Mutating a nanobody against nicotinate-nucleotide adenylyltransferase

The target is nicotinate-nucleotide adenylyltransferase from Flavobacteriaceae: MVAFVVQLYAQDPIQLPEITVVAKNYKYLNQTDSKDATLPVKLLQQKVANYDVKSQDFYSENYDYYTVSFYIPEGKVFAEYDSEGNIIRTIERYKDIALPKEITSAILKRFPKWTITKDIYLIRYNEKDGSKMKYKIALENGMERLKVKLDGAGNFL

The starting nanobody, numbered sequentially along its chain, is: QVQLVESVGGLVQPGDSLRLSCAASGPDFDRYAMAWFRQVPGKEREFVSHILLDWIIEYADSVEGRFTISRDSAKRTVYLQMNTLAPEDTAAYYCAATPIHELDDPRSGDYASWGQGTLVTVSS

Modelled complex:
């Protein structure tokens, strides 16, 4: 059977409404977002991404960059913005947060008799290279103590 | 450009402690990231520690837990507290500084300014 089928994708151009919900610094959010991150971490990262440098009393068009520090009980963020408000880089440090399941599973598999007593979560981001994540974990087993490091994927370092 | 001057090092015994300081001259001390490196003769210079602001801190694995970096903005000084020293810590120690916005990898030797170095000897 030979049938000419009108190209279904060759319809008259359809102008779909452009629905863009873009944070000013969506690349930062995309690179630092963690599915399992606690709400305080996510909210702080959103505040950093949407921070309006141009609206601040210290703003001047003569400065090439601005550094801003953000603090919550769970952690700290150092952020560097250009004069347009784009994030050039960030460094984040959080203490004693809920760990992702991938991280806790990797620790329990290797150290099944040990208890996690302290954690530090480190994130570095820059516009050029993206993000790198690291966990520093304190473990205890009775009187024995151990410190381990993992990357964002749960590989021991 | 910032100028860096390390304190006098020393000869110590294994297990001893020693504190190095690095005084920075020039404007805008708070806008610099600071680091310590060390070099054994005949070997490549090695990263020891880094500090940016008062809370962004890194250590080489070989010194973590034994060495502590800190800074005092009022005195324009960065410190390296070295505890539980071992013969393997014998080296010339260098203070380094670079503007925060120019620093890409704190562990690399791409710092803009360097001190002249100070010798620390741990007897064997």
């Amino acid at each position: 059977m030979v049938a000419f089928v009108v190209q279904l994708y060759a319809q008259d151009p359809i102008q779909l409404p452009e629905i863009t919900v873009v944070a000013k610094n969506y690349k930062y959010l995309n690179q630092t977002d963690s599915k399992d991150a606690t709400l305080p971490v996510k909210l702080l990262q959103q505040k950093v991404a949407n921070y309006d440098v141009k609206s601040q009393d210290f703003y001047s068009e003569n400065y090439d960059y601005y550094t801003v520090s953000f603090y919550i009980p769970e952690g700290k963020v150092f952020a560097e913005y250009d004069s347009e408000g784009n994030i050039i880089r960030t460094i984040e440090r959080y203490k004693d947060i809920a760990l992702p399941k991938e991280i806790t599973s990797a620790i329990l598999k290797r150290f099944p008799k040990w208890t996690i007593t302290k954690d530090i979560y480190l994130i570095r981001y820059n516009e050029k290279d993206g993000s790198k994540m690291k966990y520093k974990i304190a473990l205890e087993n009775g009187m024995e103590r151990l410190k381990v490091k993992l990357d964002g994927a749960g590989n021991f370092l | 450009q910032v100028q860096l001057v390390e304190s006098v090092g020393g000869l110590v015994q294994p297990g001893d402690s020693l504190r190095l300081s690095c005084a920075a001259s020039g404007p805008d001390f708070d806008r610099y990231a600071m680091a310590w490196f060390r070099q054994v003769p005949g070997k490549e210079r090695e990263f020891v520690s880094h500090i940016l602001l008062d809370w962004i801190i890194e250590y080489a694995d070989s010194v973590e837990g034994r060495f502590t970096i800190s800074r005092d903005s009022a005195k324009r000084t960065v410190y390296l507290q070295m505890n539980t020293l071992a013969p393997e810590d014998t080296a010339a120690y260098y203070c380094a500084a670079t503007p925060i916005h120019e620093l890409d990898d704190p562990r690399s030797g791409d710092y803009a300014s360097w001190g002249q170095g100070t010798l620390v000897t741990v007897s064997s």

Every structure and every verdict on binding here comes from computed predictions of the interface, not from measurement.

1. Under L53A, binding to the target is predicted to be far worse. In the starting nanobody, L53 of the CDR2 loop rests against target F78. Alanine keeps only a methyl group, probably too little to cover that aromatic ring, and the mutant has no reliably modelled position on the target. The parent, meaning the best design so far, remains the starting sequence.

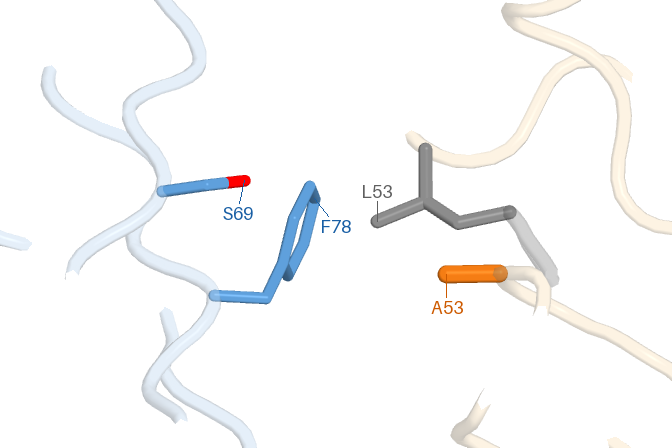
L53A laid onto the parent's pose near target S69 and F78, with the old side chain gray, the new one orange and target residues blue. These views use one predicted model apiece and draw its polar contacts as dashes; the discussion ignores those that don't recur across predictions.

2. When H101F is applied, predicted binding stays about the same. Binder H101, in CDR3, lies against target Y65 and hydrogen bonds to it. The phenylalanine ring cannot make that bond, and in a shifted pose it meets target F78, E80, R89, T90 and I91. Meanwhile, binder L52 and I56 lose touch with target F78. Gains and losses appear to cancel, and the parent is kept.

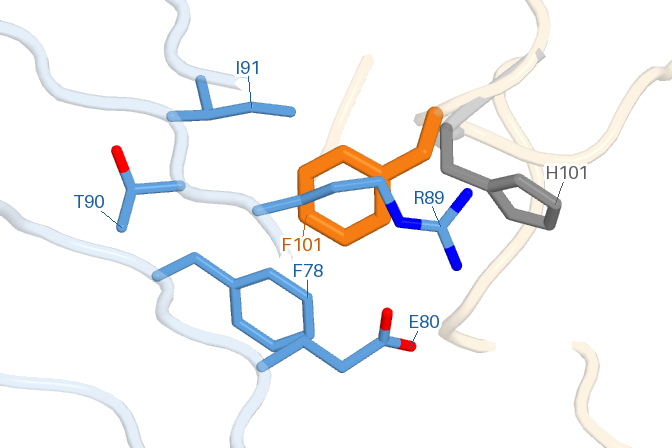
H101F, with the parent laid onto the new pose, beside target F78, E80, R89, T90 and I91.

3. Mutant I56Y has enhanced predicted binding. In CDR2, the isoleucine touches target F78 and I91, whereas the larger tyrosine spans target I91, L122 and R124. The pose shifts, binder W55 gains contact with target I91, and binder E58 moves its salt bridge from target R124 to K134. A broad ring plausibly suits these aliphatic side chains and the long stem of the arginine. This mutant becomes the parent.

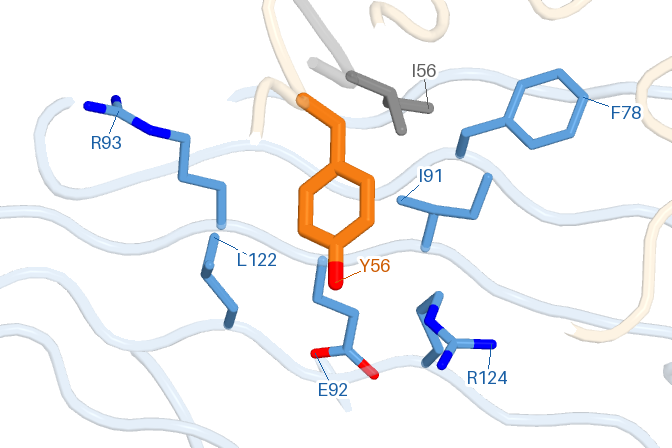
I56Y among target F78, I91, E92, R93, L122 and R124.

4. Under R31T, modelled binding is worse. Binder R31, in CDR1, only grazes target Y65 and T67, yet with the shorter, uncharged threonine the nanobody cannot be placed with confidence. Such marginal contacts do not explain the loss. The parent keeps its arginine.

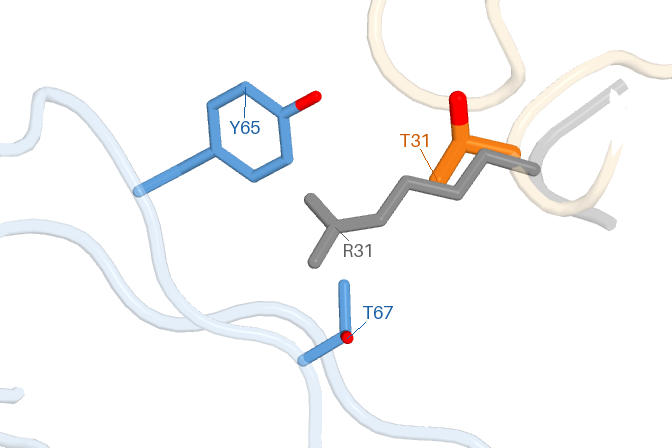
R31T beside target Y65 and T67.

5. When D104E is applied, binding is expected to weaken sharply. Binder D104, in CDR3, makes a backbone hydrogen bond to target R124 and a salt bridge with target K128, but also sits near the negative charge of target D129. Glutamate carries the same charge one methylene farther out, which may worsen the repulsion or spoil the favorable pairing. No dependable pose emerges, and the mutation is dropped.

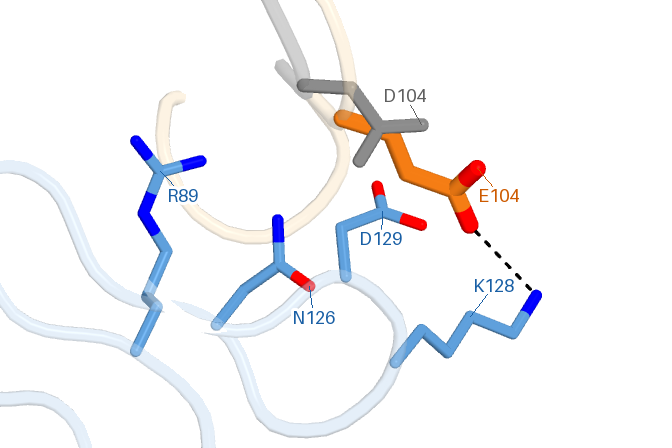
D104E with target R89, N126, K128 and D129.

6. Mutant R107H shows greatly diminished binding in the prediction. Binder R107, in CDR3, lies close to target K134, another positive residue. A mostly neutral histidine should ease that repulsion, but the mutant finds no convincing docked arrangement. The contacts do not account for this, so a nearby like charge is not enough to mark a residue as dispensable. The arginine stays.

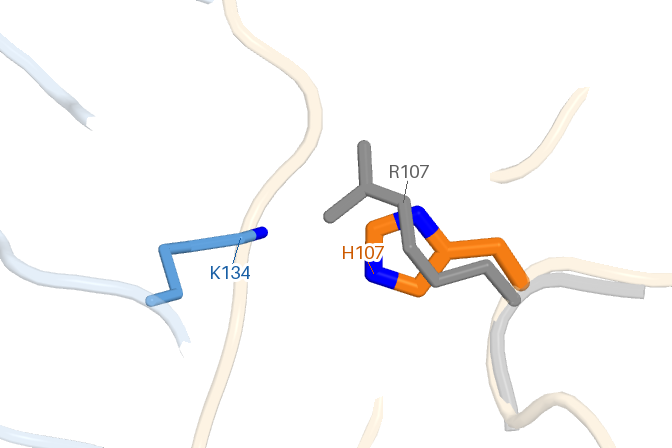
R107H laid onto the parent's pose near target K134.

7. Under L103Y, predicted binding is essentially unaffected. Binder L103, in CDR3, forms a backbone hydrogen bond to target R89. Tyrosine preserves it and adds packing against target I91 and R124, while binder R107 comes near the like charge of target K149. The extra packing brings no clear net benefit, and the parent is unchanged.

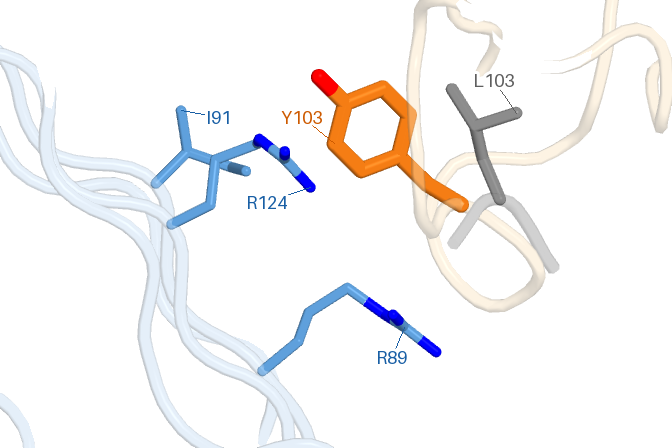
L103Y beside target R89, I91 and R124.

8. When Y56A is applied, the modelled interaction weakens severely. Alanine removes the CDR2 ring that lies across target I91, L122 and R124, and the nanobody's placement becomes uncertain. Tyrosine outperforms both isoleucine and alanine here, which suggests that the position rewards a side chain large enough to span these strand residues. The tyrosine is retained.

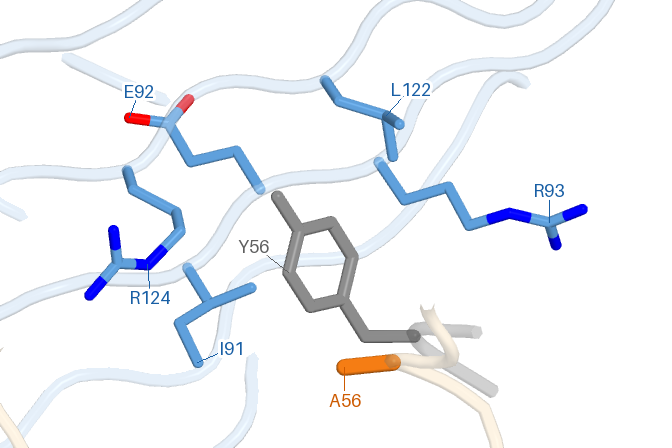
Y56A among target I91, E92, R93, L122 and R124.

9. In mutant H101S, computed binding is much diminished. In the current parent, binder H101 contacts target Y65 and E80, hydrogen bonds to that glutamate, and makes a backbone hydrogen bond to target R89. Serine yields no trustworthy complex and is not adopted. Since phenylalanine is tolerated in the earlier parent, the bulk of a ring seems to matter more than side-chain hydrogen bonding.

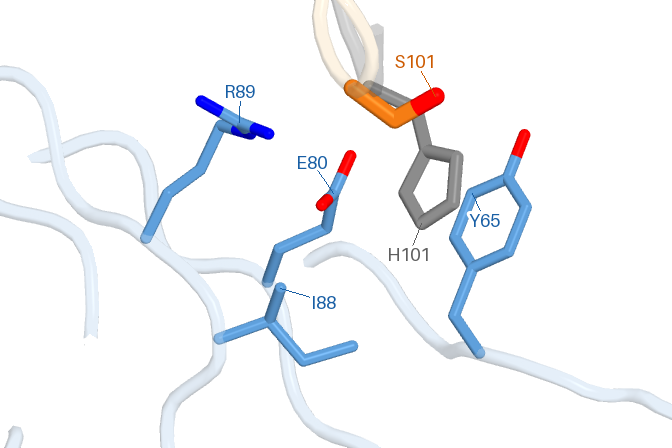
H101S laid onto the parent's pose with target Y65, E80, I88 and R89.

10. Under W55N, binding is predicted to be much worse. The indole of binder W55, in CDR2, covers target K76, F78, I91 and R93, a patch of hydrophobic groups and long basic side chains. Small, polar asparagine probably cannot replace that surface, and no well-defined pose remains. The parent keeps tryptophan.

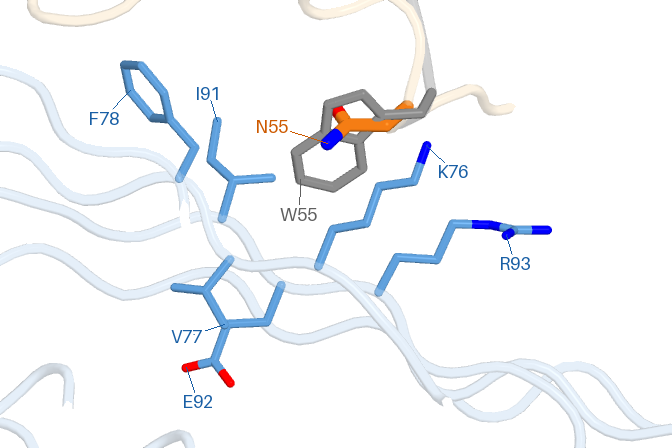
W55N laid onto the parent's pose near target K76, F78, I91 and R93.

11. When L53R is applied, expected binding falls steeply. Binder L53 now nestles against target F78 and I91, where arginine would bring a charge into a nonpolar contact. The mutant cannot be docked reliably and is set aside. Taken with L53A, this suggests that the position needs both adequate size and hydrophobic character.

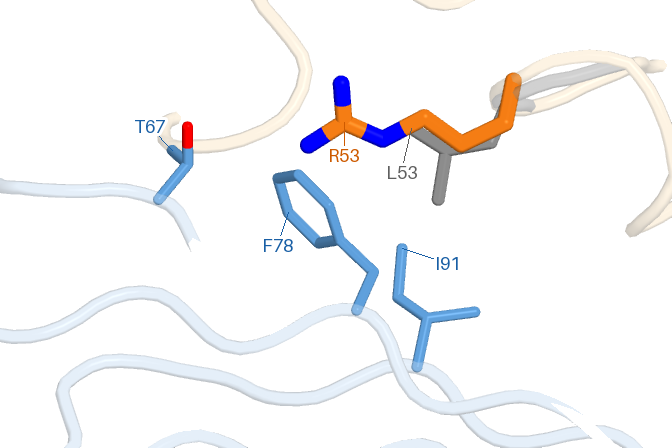
L53R laid onto the parent's pose beside target T67, F78 and I91.

12. Mutant D105W leaves predicted binding roughly preserved. Binder D105, in CDR3, forms a salt bridge with target R124. Tryptophan instead lies against target R124 and K132, and binder D104 loses its backbone hydrogen bond to target R124. Aromatic rings often pair well with basic side chains, so the new packing may offset the lost polar contacts. The parent stands.

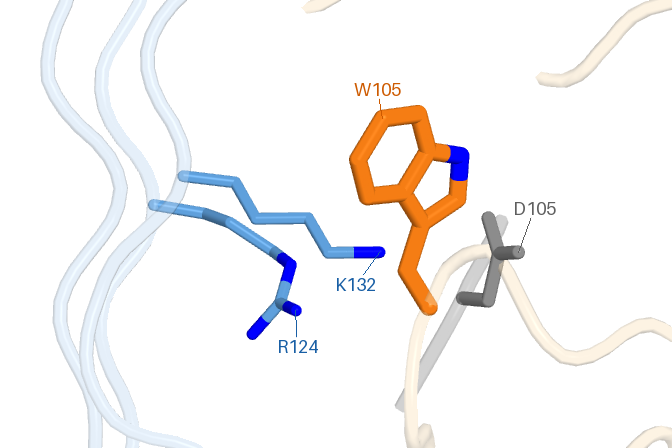
D105W with target R124 and K132.

13. Under D104S, modelled binding is better. The aspartate's salt bridge with target K128 disappears, as does its repulsion from target D129, and the backbone hydrogen bond moves from target R124 to N126. Elsewhere, binder Y56 reaches target I123, and binder E58 regains its salt bridge with target R124. Given the result for glutamate, a small neutral residue seems to fit this spot better than an acid. The new parent carries I56Y and D104S.

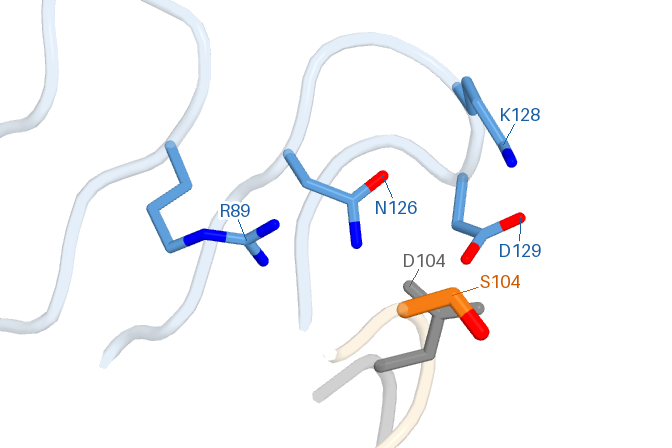
D104S with target R89, N126, K128 and D129.

14. When E58F is applied, the hold on the target is predicted to weaken greatly. Binder E58, in CDR2, forms salt bridges with target R124 and K134. Phenylalanine can make neither, and the mutant lacks a credible bound pose. Unlike at binder position 105, an aromatic ring apparently cannot stand in for the acid, which is kept.

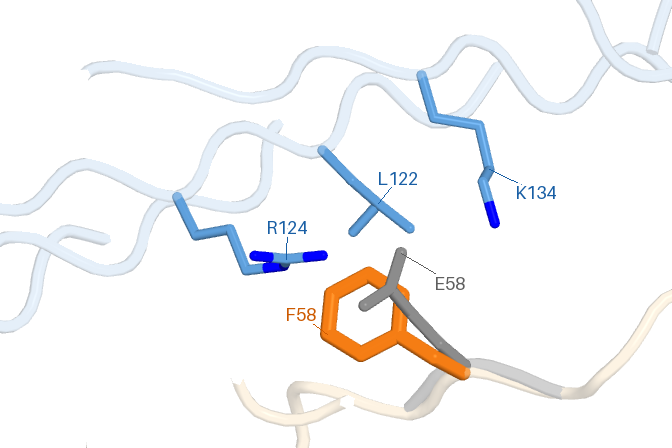
E58F laid onto the parent's pose near target L122, R124 and K134.

15. For mutant E58R, computed binding is severely diminished. Arginine puts a positive charge where the parent's glutamate pairs with target R124 and K134, presumably turning attraction into repulsion. The pose is again unresolved, and the parent is unchanged. Both replacements are bulkier than glutamate, so crowding may contribute, but a need for negative charge is the simplest reading.

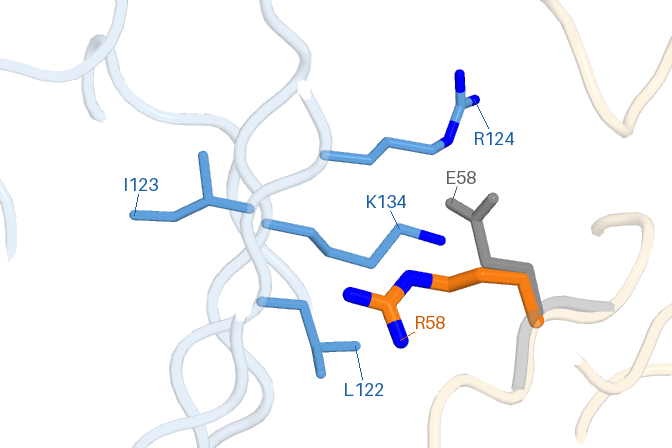
E58R laid onto the parent's pose near target L122, I123, R124 and K134.

16. Under L52M, binding is expected to be better. Leucine and methionine at this CDR2 position both lean on target I91, so the contacts alone do not explain the gain. The unbranched, more flexible methionine may simply fit the same surface more closely. L52M joins I56Y and D104S in the parent.

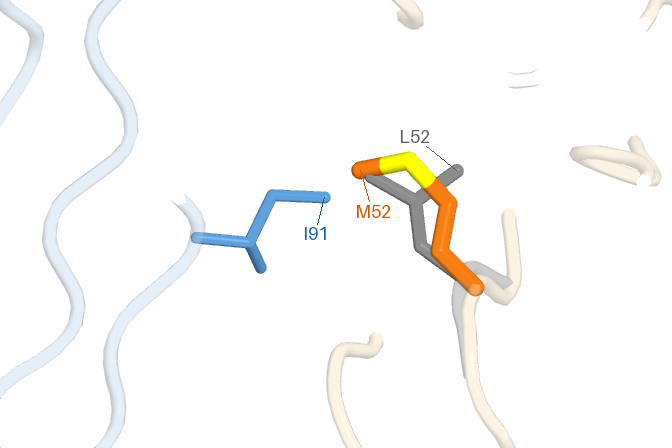
L52M beside target I91.

17. When D110G is applied, predicted binding weakens. Neither aspartate nor glycine at this CDR3 position makes lasting contact with the target, and the loss comes despite a new hydrogen bond from binder S104 to target D129. The cause may be indirect, since glycine adds backbone freedom and could loosen the loop. The mutation is not carried forward.

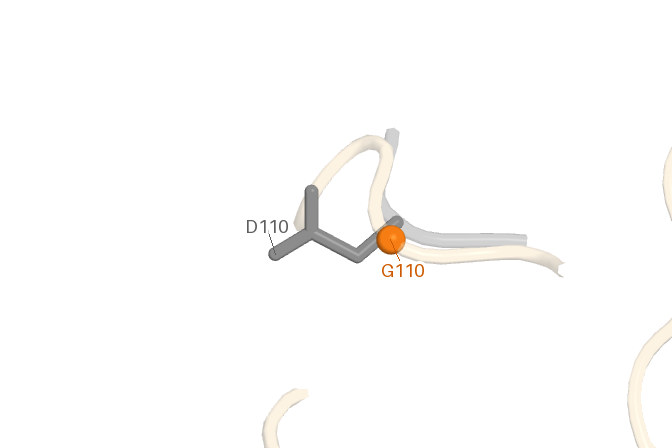
D110G, with no target residue close enough to be drawn.

18. Mutant R31T, made from the current parent, has its predicted binding largely preserved. Binder R31 now touches target F78, while threonine makes no persistent contact. The same mutation is harmful in mutant 4, a difference the contacts do not explain. Perhaps the interface with D104S and L52M depends less on CDR1. With no clear gain, the parent is kept.

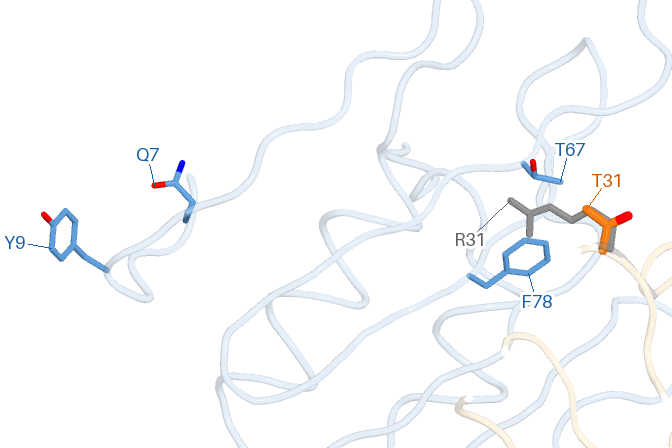
R31T with target Q7, Y9, T67 and F78.

The best design carries L52M, I56Y and D104S. Its interface is modelled with confidence, and it is predicted to bind far better than the starting nanobody.

Its sequence is: QVQLVESVGGLVQPGDSLRLSCAASGPDFDRYAMAWFRQVPGKEREFVSHIMLDWYIEYADSVEGRFTISRDSAKRTVYLQMNTLAPEDTAAYYCAATPIHELSDPRSGDYASWGQGTLVTVSS

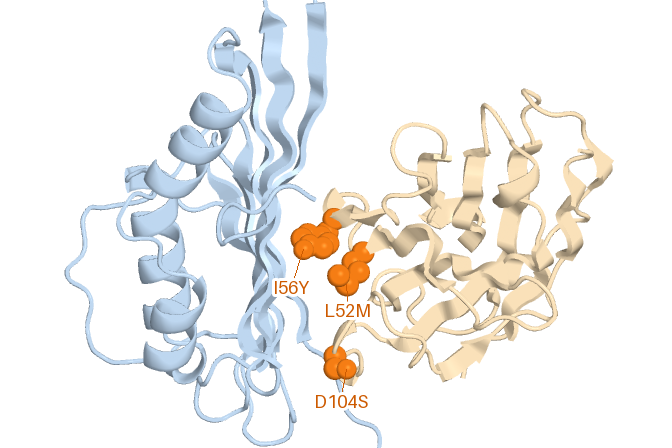
The final complex, with the target pale blue, the binder pale orange and the side chains changed by L52M, I56Y and D104S as orange spheres.

The predictions favor a binder that covers the target's strands around F78 and I91 with substantial nonpolar surface from CDR2. That means methionine at binder position 52, leucine at 53, tryptophan at 55 and tyrosine at 56, the last extending to target L122, I123 and R124. Beside this core, they favor an acid at binder position 58 to pair with target R124 and K134. The binder's framework adds salt bridges from D61 to target K149 and from E64 to target K136 and K149, although no mutant tests them.

In CDR3, binder residues 100, 101 and 103 hold target R89 through backbone hydrogen bonds. The predictions prefer a ring at binder position 101 and a small neutral residue at 104, near target N126 and D129, while binder positions 103 and 105 accept aromatic residues without clear benefit. In the binder, they argue against shrinking 53, 55, 56 or 101, putting a positive charge at 53, removing the acid at 58 and lengthening the acid at 104. They also favor keeping binder R107 and D110, whose value is not evident from their contacts with the target.